Interviewer: What is the target?

Designer: MxaH, a protein from Hyphomicrobiales, possibly just one domain of it.

Interviewer: And the site?

Designer: A mostly helical surface with neighbouring loops. All structures and binding outcomes here are computed, not measured.

Interviewer: The target sequence is: MNTSPSSLARLALSAALALALAGCPGESEPEKRERVTAPESDAIARKTWLQPTDSTDPDVWLASRDAGADVPANAPAAKDWHGVLDEADDRFGETSRMIANRAVQLETMLGEIGIRETAREIIADFSTLAGKGSRAGFSDLCQHYYNLRTQGLDRTAALAALADEPALKSGKPTP

Our starting design, a 67-residue minibinder, is: MLLDFLRDLERRFPDEKFRRFFIYLFEALKYNGATEKVVKNFIRFLDPDDEEAREIIRRIEEYLRRQ

The predicted pose of the binder on its target:
Amino acid sequence: MNTSPSSLARLALSAALALALAGCPGESEPEKRERVTAPESDAIARKTWLQPTDSTDPDVWLASRDAGADVPANAPAAKDWHGVLDEADDRFGETSRMIANRAVQLETMLGEIGIRETAREIIADFSTLAGKGSRAGFSDLCQHYYNLRTQGLDRTAALAALADEPALKSGKPTP
Amino acid sequence: MLLDFLRDLERRFPDEKFRRFFIYLFEALKYNGATEKVVKNFIRFLDPDDEEAREIIRRIEEYLRRQ
Repeated sequence: MNTSPSSLARLALSAALALALAGCPGESEPEKRERVTAPESDAIARKTWLQPTDSTDPDVWLASRDAGADVPANAPAAKDWHGVLDEADDRFGETSRMIANRAVQLETMLGEIGIRETAREIIADFSTLAGKGSRAGFSDLCQHYYNLRTQGLDRTAALAALADEPALKSGKPTP
Repeated sequence: MLLDFLRDLERRFPDEKFRRFFIYLFEALKYNGATEKVVKNFIRFLDPDDEEAREIIRRIEEYLRRQ
């Protein structure tokens, strides 16, 4: 089942927006919805992976996922994500697109085993492990972290085990 | 068997970009069992935008289908 954010959350967010645009129940005539062309604005939020040819900025995608609805590129949430991805890009040897893709994928896979950790939390945690300029492998960390959590380690224990991971050191030697 | 197939696959795709994938895959199979479920979950970590990775995925899926 490769659906975007939970149906309930998406429905509530979309319904709230549509209902707000429609106003009161007695004013629900089709014109309001048709005129606004209620462009349902969750096409970006529903993405599960940004292809190399996708022009969607990763910060807009992540902000849209958080909102459950598409946000404009100048939204404060997108600017906040831009800063998060910039800090991560200074530490990992992968593009912001791939960092975003892997964080979202890991969030999804953890959710499938009952672990609730967001893409934002994942990026922040792994950023504490990787030194600036180290070019650490974000994708490798994601795979190893998932492996450790399936073995029963909690978040703290898994991150501690990753801190000794050769993948953190293989990208760039440190003194 | 599954482990032999995967070891063969590892030898056929020696590019450094796959080295850690196979390391963590075999660790997962050792700890969680050499099952189709574990393999199917772990191939999600291969980069679907990489042609060689897609070939690895294709070969694994073909093998699993024929079991």

How do they meet?

Designer: The binder's second helix runs along target D140 to Q151, its third faces target R102, M109 and Y146, and the following loop reaches target W49 and P52. Each mutant edits the binder and is compared with the template, the best design so far.

Interviewer: What does R20Q/K40E/I43L/D49Y do?

Designer: Computed binding goes down sharply. In the binder's loop, Y49 hydrogen-bonds to target Q51, giving up aspartate's contact with target P52 and salt bridge to R97. Q20 still meets target D140, while positions 40 and 43 have no lasting contact. No single edit can be blamed.

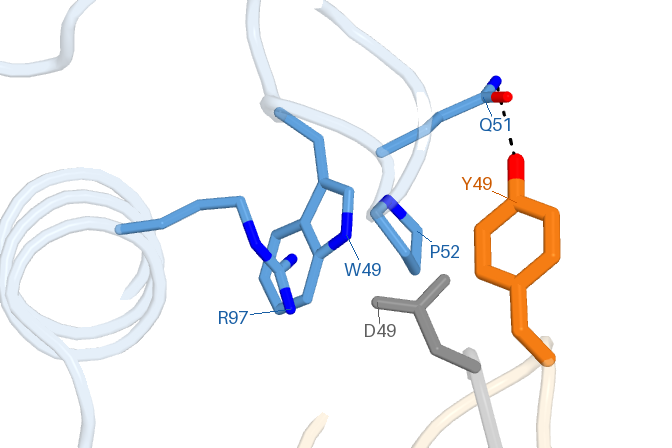
D49Y near target Q51, P52 and R97, with the old side chain gray, the new one orange and target residues blue. These views use one predicted model apiece and draw its polar contacts as dashes; only those that persist from model to model count as bonds in the text.

Interviewer: What about F45L, in the third helix?

Designer: It underperforms badly in silico. Phenylalanine nestles against target M109, C142, Q143 and Y146, whereas leucine no longer reaches C142 or Y146. The smaller side chain probably leaves this largely nonpolar patch underfilled.

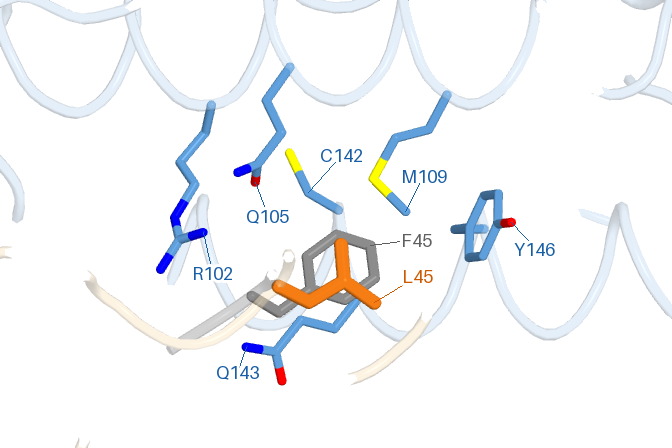
F45L beside target M109, C142, Q143 and Y146.

Interviewer: And F21K, in the second helix?

Designer: This mutant is more likely to bind, by the model, and becomes the template. Phenylalanine offered only a backbone hydrogen bond to target Q143. Lysine keeps that, adding a salt bridge to target D140 and a hydrogen bond to S139, so a positive charge seems to suit this polar spot. The binder also resettles, bringing its N41 against target M109 and Y146.

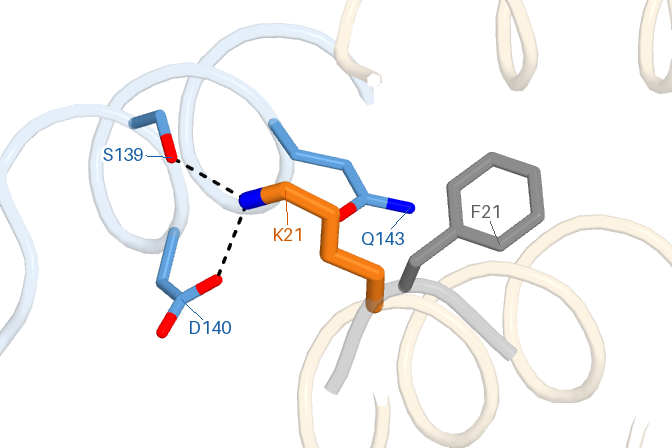
F21K with target S139, D140 and Q143.

Interviewer: How does F45E fare?

Designer: Computed binding goes down steeply, and the model cannot place the binder reliably. Presumably a carboxylate is costly to bury where the ring met target M109 and Y146.

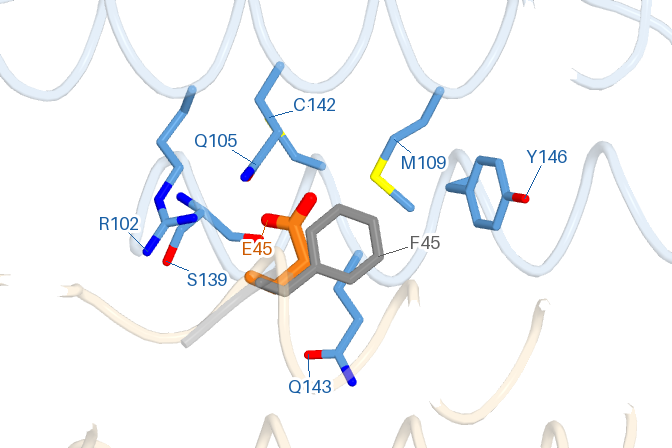
F45E laid onto the template's pose, near target M109, C142 and Q143.

Interviewer: What happens with Y31F?

Designer: Computed binding holds about level, so the template stays. Either ring in this second-helix position rests against target Q151, suggesting the hydroxyl adds little.

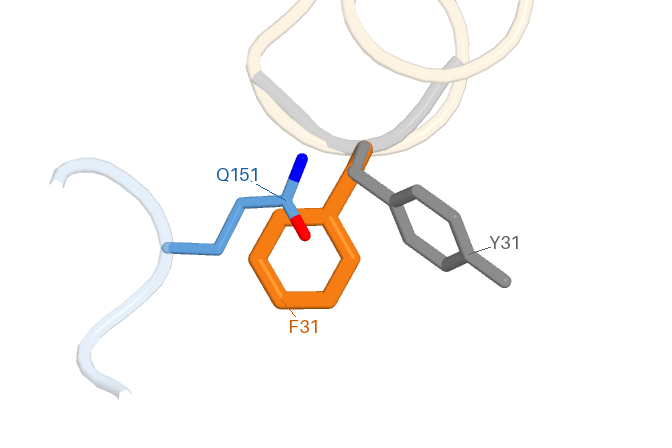
Y31F next to target Q151.

Interviewer: And L25D, in the same helix?

Designer: The mutant is much less likely to bind, by the model, and has no dependable placement. Leucine only grazes target Q143, so contacts explain little. It may support the binder's own core, where aspartate would fit poorly.

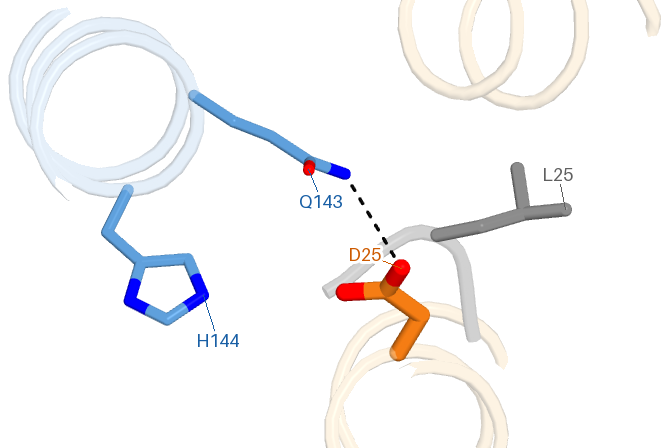
L25D near target Q143 and H144.

Interviewer: What does the loop edit P48L bring?

Designer: It underperforms in silico. Proline leans on target W49, but leucine finds no lasting partner. The binder moves, and its N32 loses a hydrogen bond to target T150. Proline's rigidity may help shape the loop.

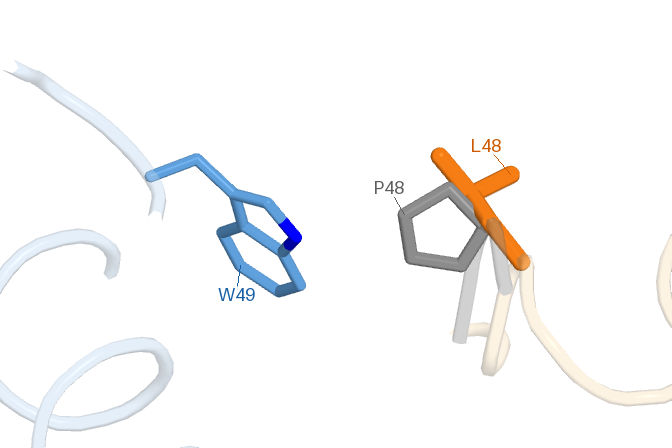
P48L beside target W49.

Interviewer: How about E16R/L25I/A28M/F42Y?

Designer: Computed binding goes down. M28 presses against target N147 and T150, more contact than alanine made, while the other new residues only skim the target. But the binder repositions: its K21 loses target S139 and D140 and approaches the like-charged R102. That may outweigh the gains, including binder R20's new salt bridge to D140.

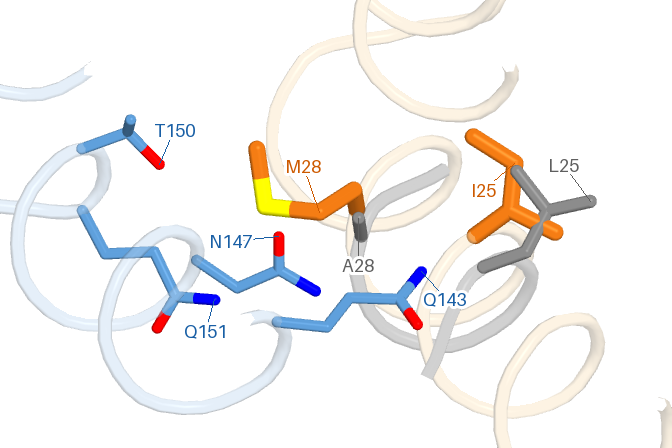
A28M and L25I with target Q143, N147, T150 and Q151.

Interviewer: What comes of I23R/D49Y/E52K/I60V?

Designer: It outperforms the template in silico and replaces it. In the second helix, R23 forms a salt bridge with target E165 where isoleucine had no steady partner. Binder Y49 trades the bridge to target R97 for hydrogen bonds to target W49 and Q51, and the binder shifts. K52 and V60, in the fourth helix, make no lasting contact. Credit cannot be divided, and D49Y also appeared in an earlier, unfavorable combination.

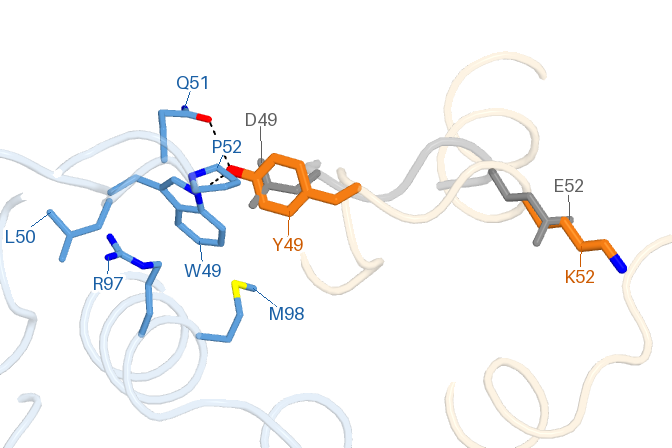
D49Y and E52K near target W49, Q51, P52 and R97.

Interviewer: What about K21E/L25F/F45E/D47R?

Designer: Computed binding goes down heavily, with no trustworthy complex. F45E was already damaging alone, and K21E would put an acid beside target D140. The other edits, at positions that only brushed the target, cannot be judged separately.

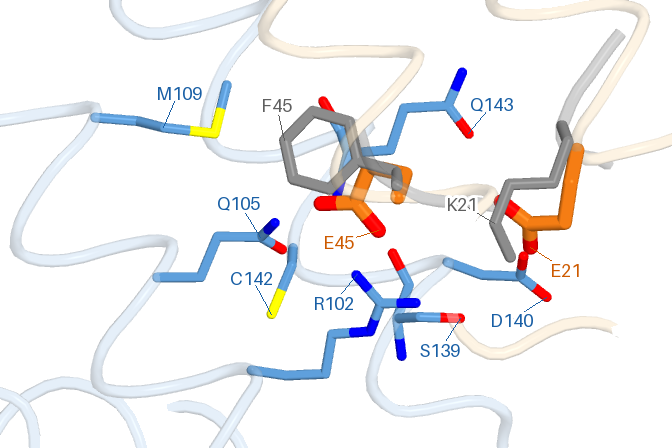
F45E and K21E laid onto the template's pose, near target M109, D140 and Q143.

Interviewer: And R20F/K21D/Y31H/L46E?

Designer: By the model, it is far less likely to bind. D21 turns the salt bridge with target D140 into a meeting of like charges, a plausible cause. Binder R23 also loses target E165. Meanwhile F20 adds contact with target P166, H31 still meets Q151, and E46 keeps the backbone bond to R102.

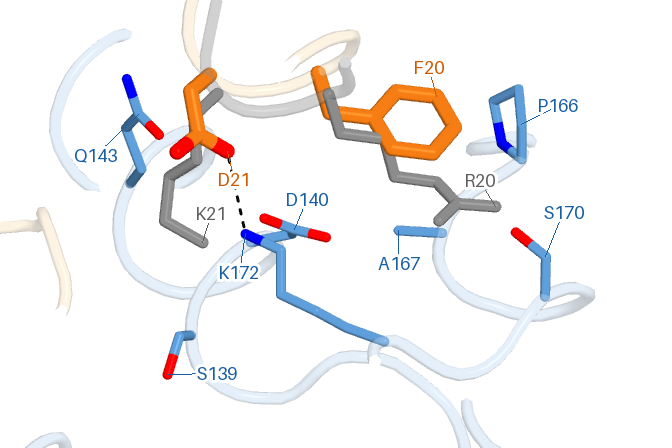
R20F and K21D with target S139, D140, P166 and A167.

Interviewer: What does Y24H do in the second helix?

Designer: It underperforms by a wide margin in silico. Tyrosine spans target D140, Q143 and H144, with a backbone hydrogen bond to N147. Histidine retains only Q143 and H144, so the larger ring seems necessary to cover this surface.

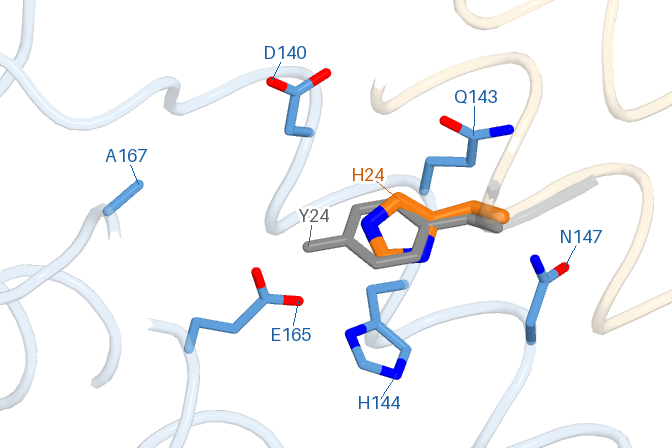
Y24H among target D140, Q143, H144 and N147.

Interviewer: How does R23K/Y31I/N41E/P48R turn out?

Designer: Computed binding goes down drastically, and the placement is too uncertain to read. The edits disturb positions facing target E165, Q151, Y146 and W49. Losing the loop proline hurt before and may contribute here.

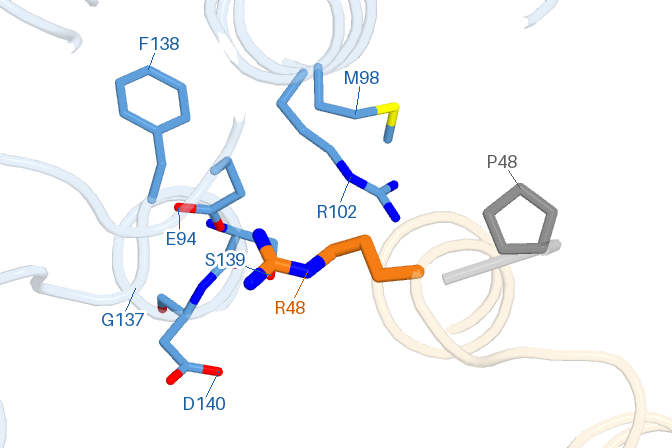
P48R laid onto the template's pose, near target M98 and R102.

Interviewer: And R20K/F42L/L46A/D47E?

Designer: It is much less likely to bind, by the model, which finds no convincing arrangement. These fairly mild edits affect contacts with target D140, A167 and R102, but those do not explain the drop. Shrinking binder F42 and L46 might loosen the fold.

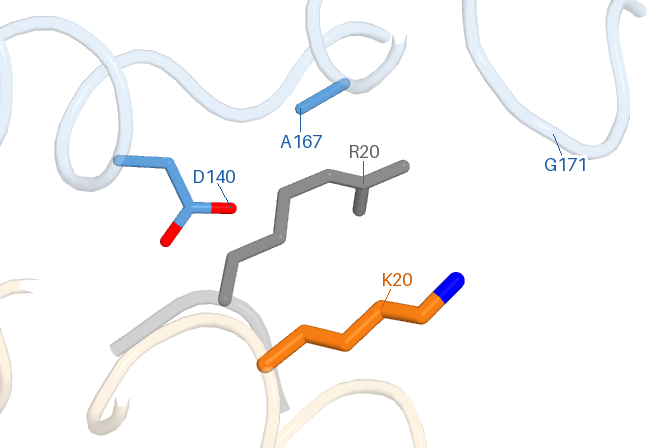
R20K laid onto the template's pose, by target D140, A167 and G171.

Interviewer: What about L25K/N41G/D47E/Y49I?

Designer: This mutant underperforms severely in silico and cannot be positioned with confidence. Glycine removes the side chain that met target M109 and Y146, and isoleucine lacks tyrosine's hydrogen-bonding group. Binder position 25 again receives a charge, possibly unsettling the core.

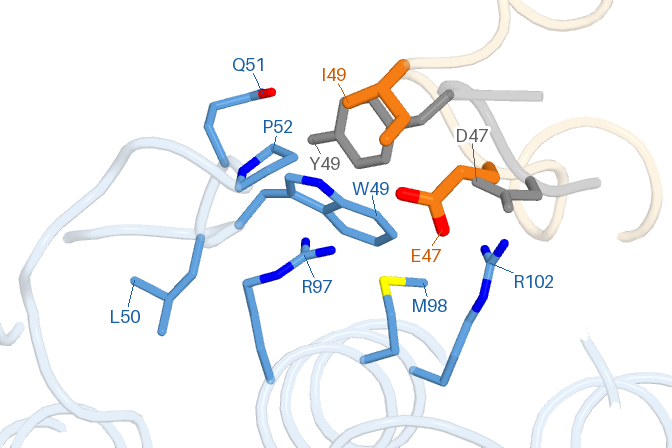
Y49I and D47E near target W49, Q51, P52 and R102.

Interviewer: And E27P/F42Y/D47S/Y49M?

Designer: Computed binding goes down a long way, leaving no reliable pose. Binder E27 only brushed target H144, but proline could kink the second helix. Methionine also cannot reproduce tyrosine's hydrogen bonds to the target loop. The cause remains unresolved.

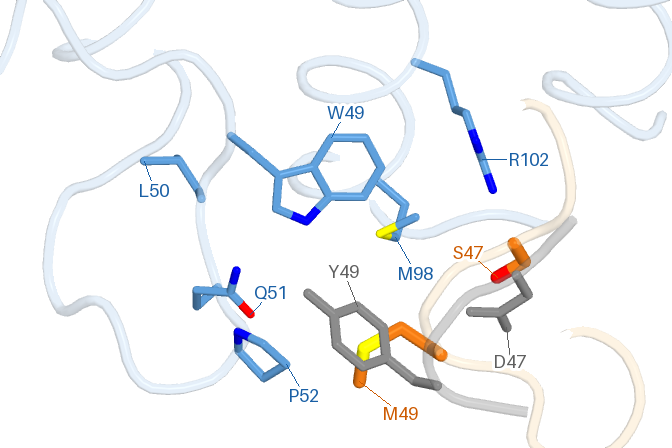
Y49M and D47S laid onto the template's pose, near target W49, Q51 and R102.

Interviewer: What happens with R20G/Y24R/L46R/Y49M?

Designer: The model makes it far less likely to bind and offers no credible complex. Removing binder Y24 was already costly with histidine. Glycine may also weaken the helix, and R46 would bring positive charge near target R102.

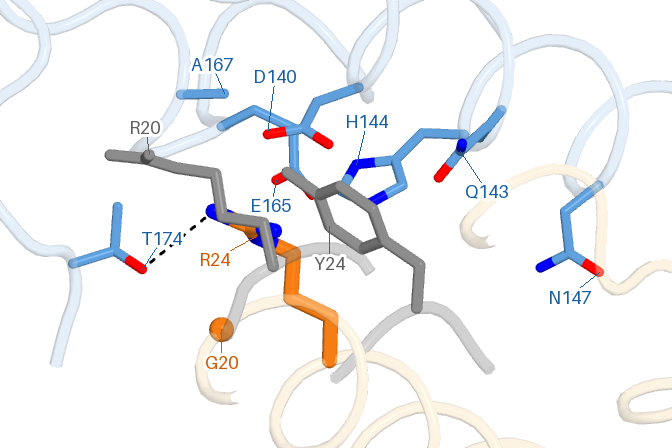
Y24R and R20G with target D140, Q143, H144 and A167.

Interviewer: How about R20L/E27Q/Y31K/Y49D?

Designer: Computed binding is essentially unchanged, and the template stays. L20, Q27 and K31 keep their predecessors' contacts. D49 gives up hydrogen bonds to target W49 and Q51 but regains the bridge to R97, while binder R23 loses target E165. Those interactions therefore look replaceable, though the edits could offset one another.

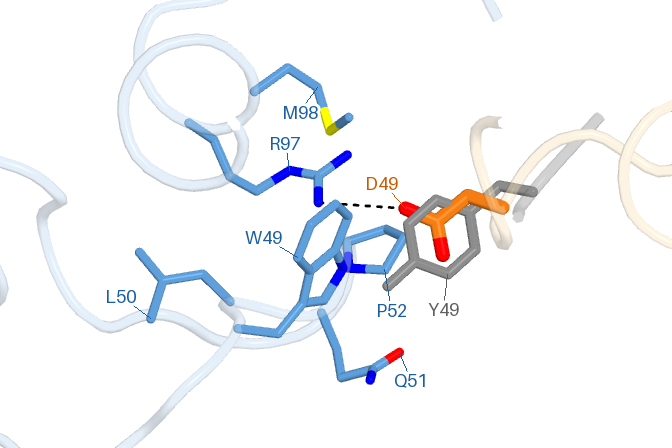
Y49D near target W49, Q51, P52 and R97.

Interviewer: Which design comes out best overall?

Designer: The one carrying F21K/I23R/D49Y/E52K/I60V, which far outperforms the start in silico and has a confidently predicted interface.

Its sequence is: MLLDFLRDLERRFPDEKFRRKFRYLFEALKYNGATEKVVKNFIRFLDPYDEKAREIIRRVEEYLRRQ

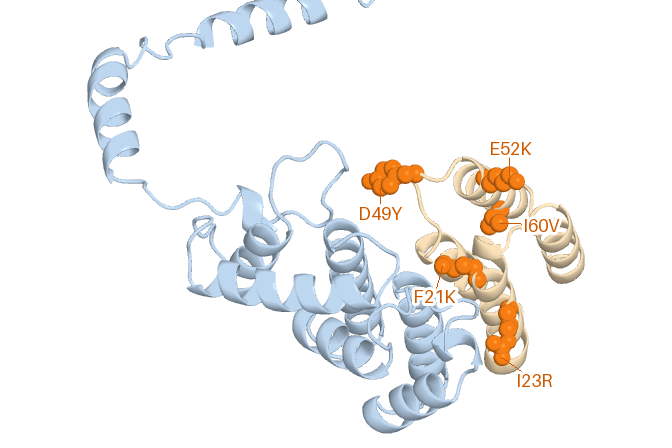
The final complex, target pale blue and binder pale orange, with side chains that differ from the start as orange spheres.

Interviewer: So what does this target want from a binder?

Designer: The predictions favor large aromatic side chains at binder positions 45 and 24: phenylalanine against target M109, C142 and Y146, and tyrosine across target D140, Q143 and H144. They also favor lysine at binder position 21, pairing with target S139 and D140. Around these, binder N32 hydrogen-bonds to target T150 and Q151, N41 to Y146, and R44 forms a salt bridge with target E112, though none is tested alone.

Binder R23 and Y49 arrive together in an improved mutant, but the evidence for each is weaker. Positions 20 and 31 appear tolerant, and position 49 can accommodate tyrosine or aspartate. The predictions argue for keeping binder L25 and P48, and against smaller side chains at 24 or 45, acids at 21, 25 or 45, and probably proline within the second helix.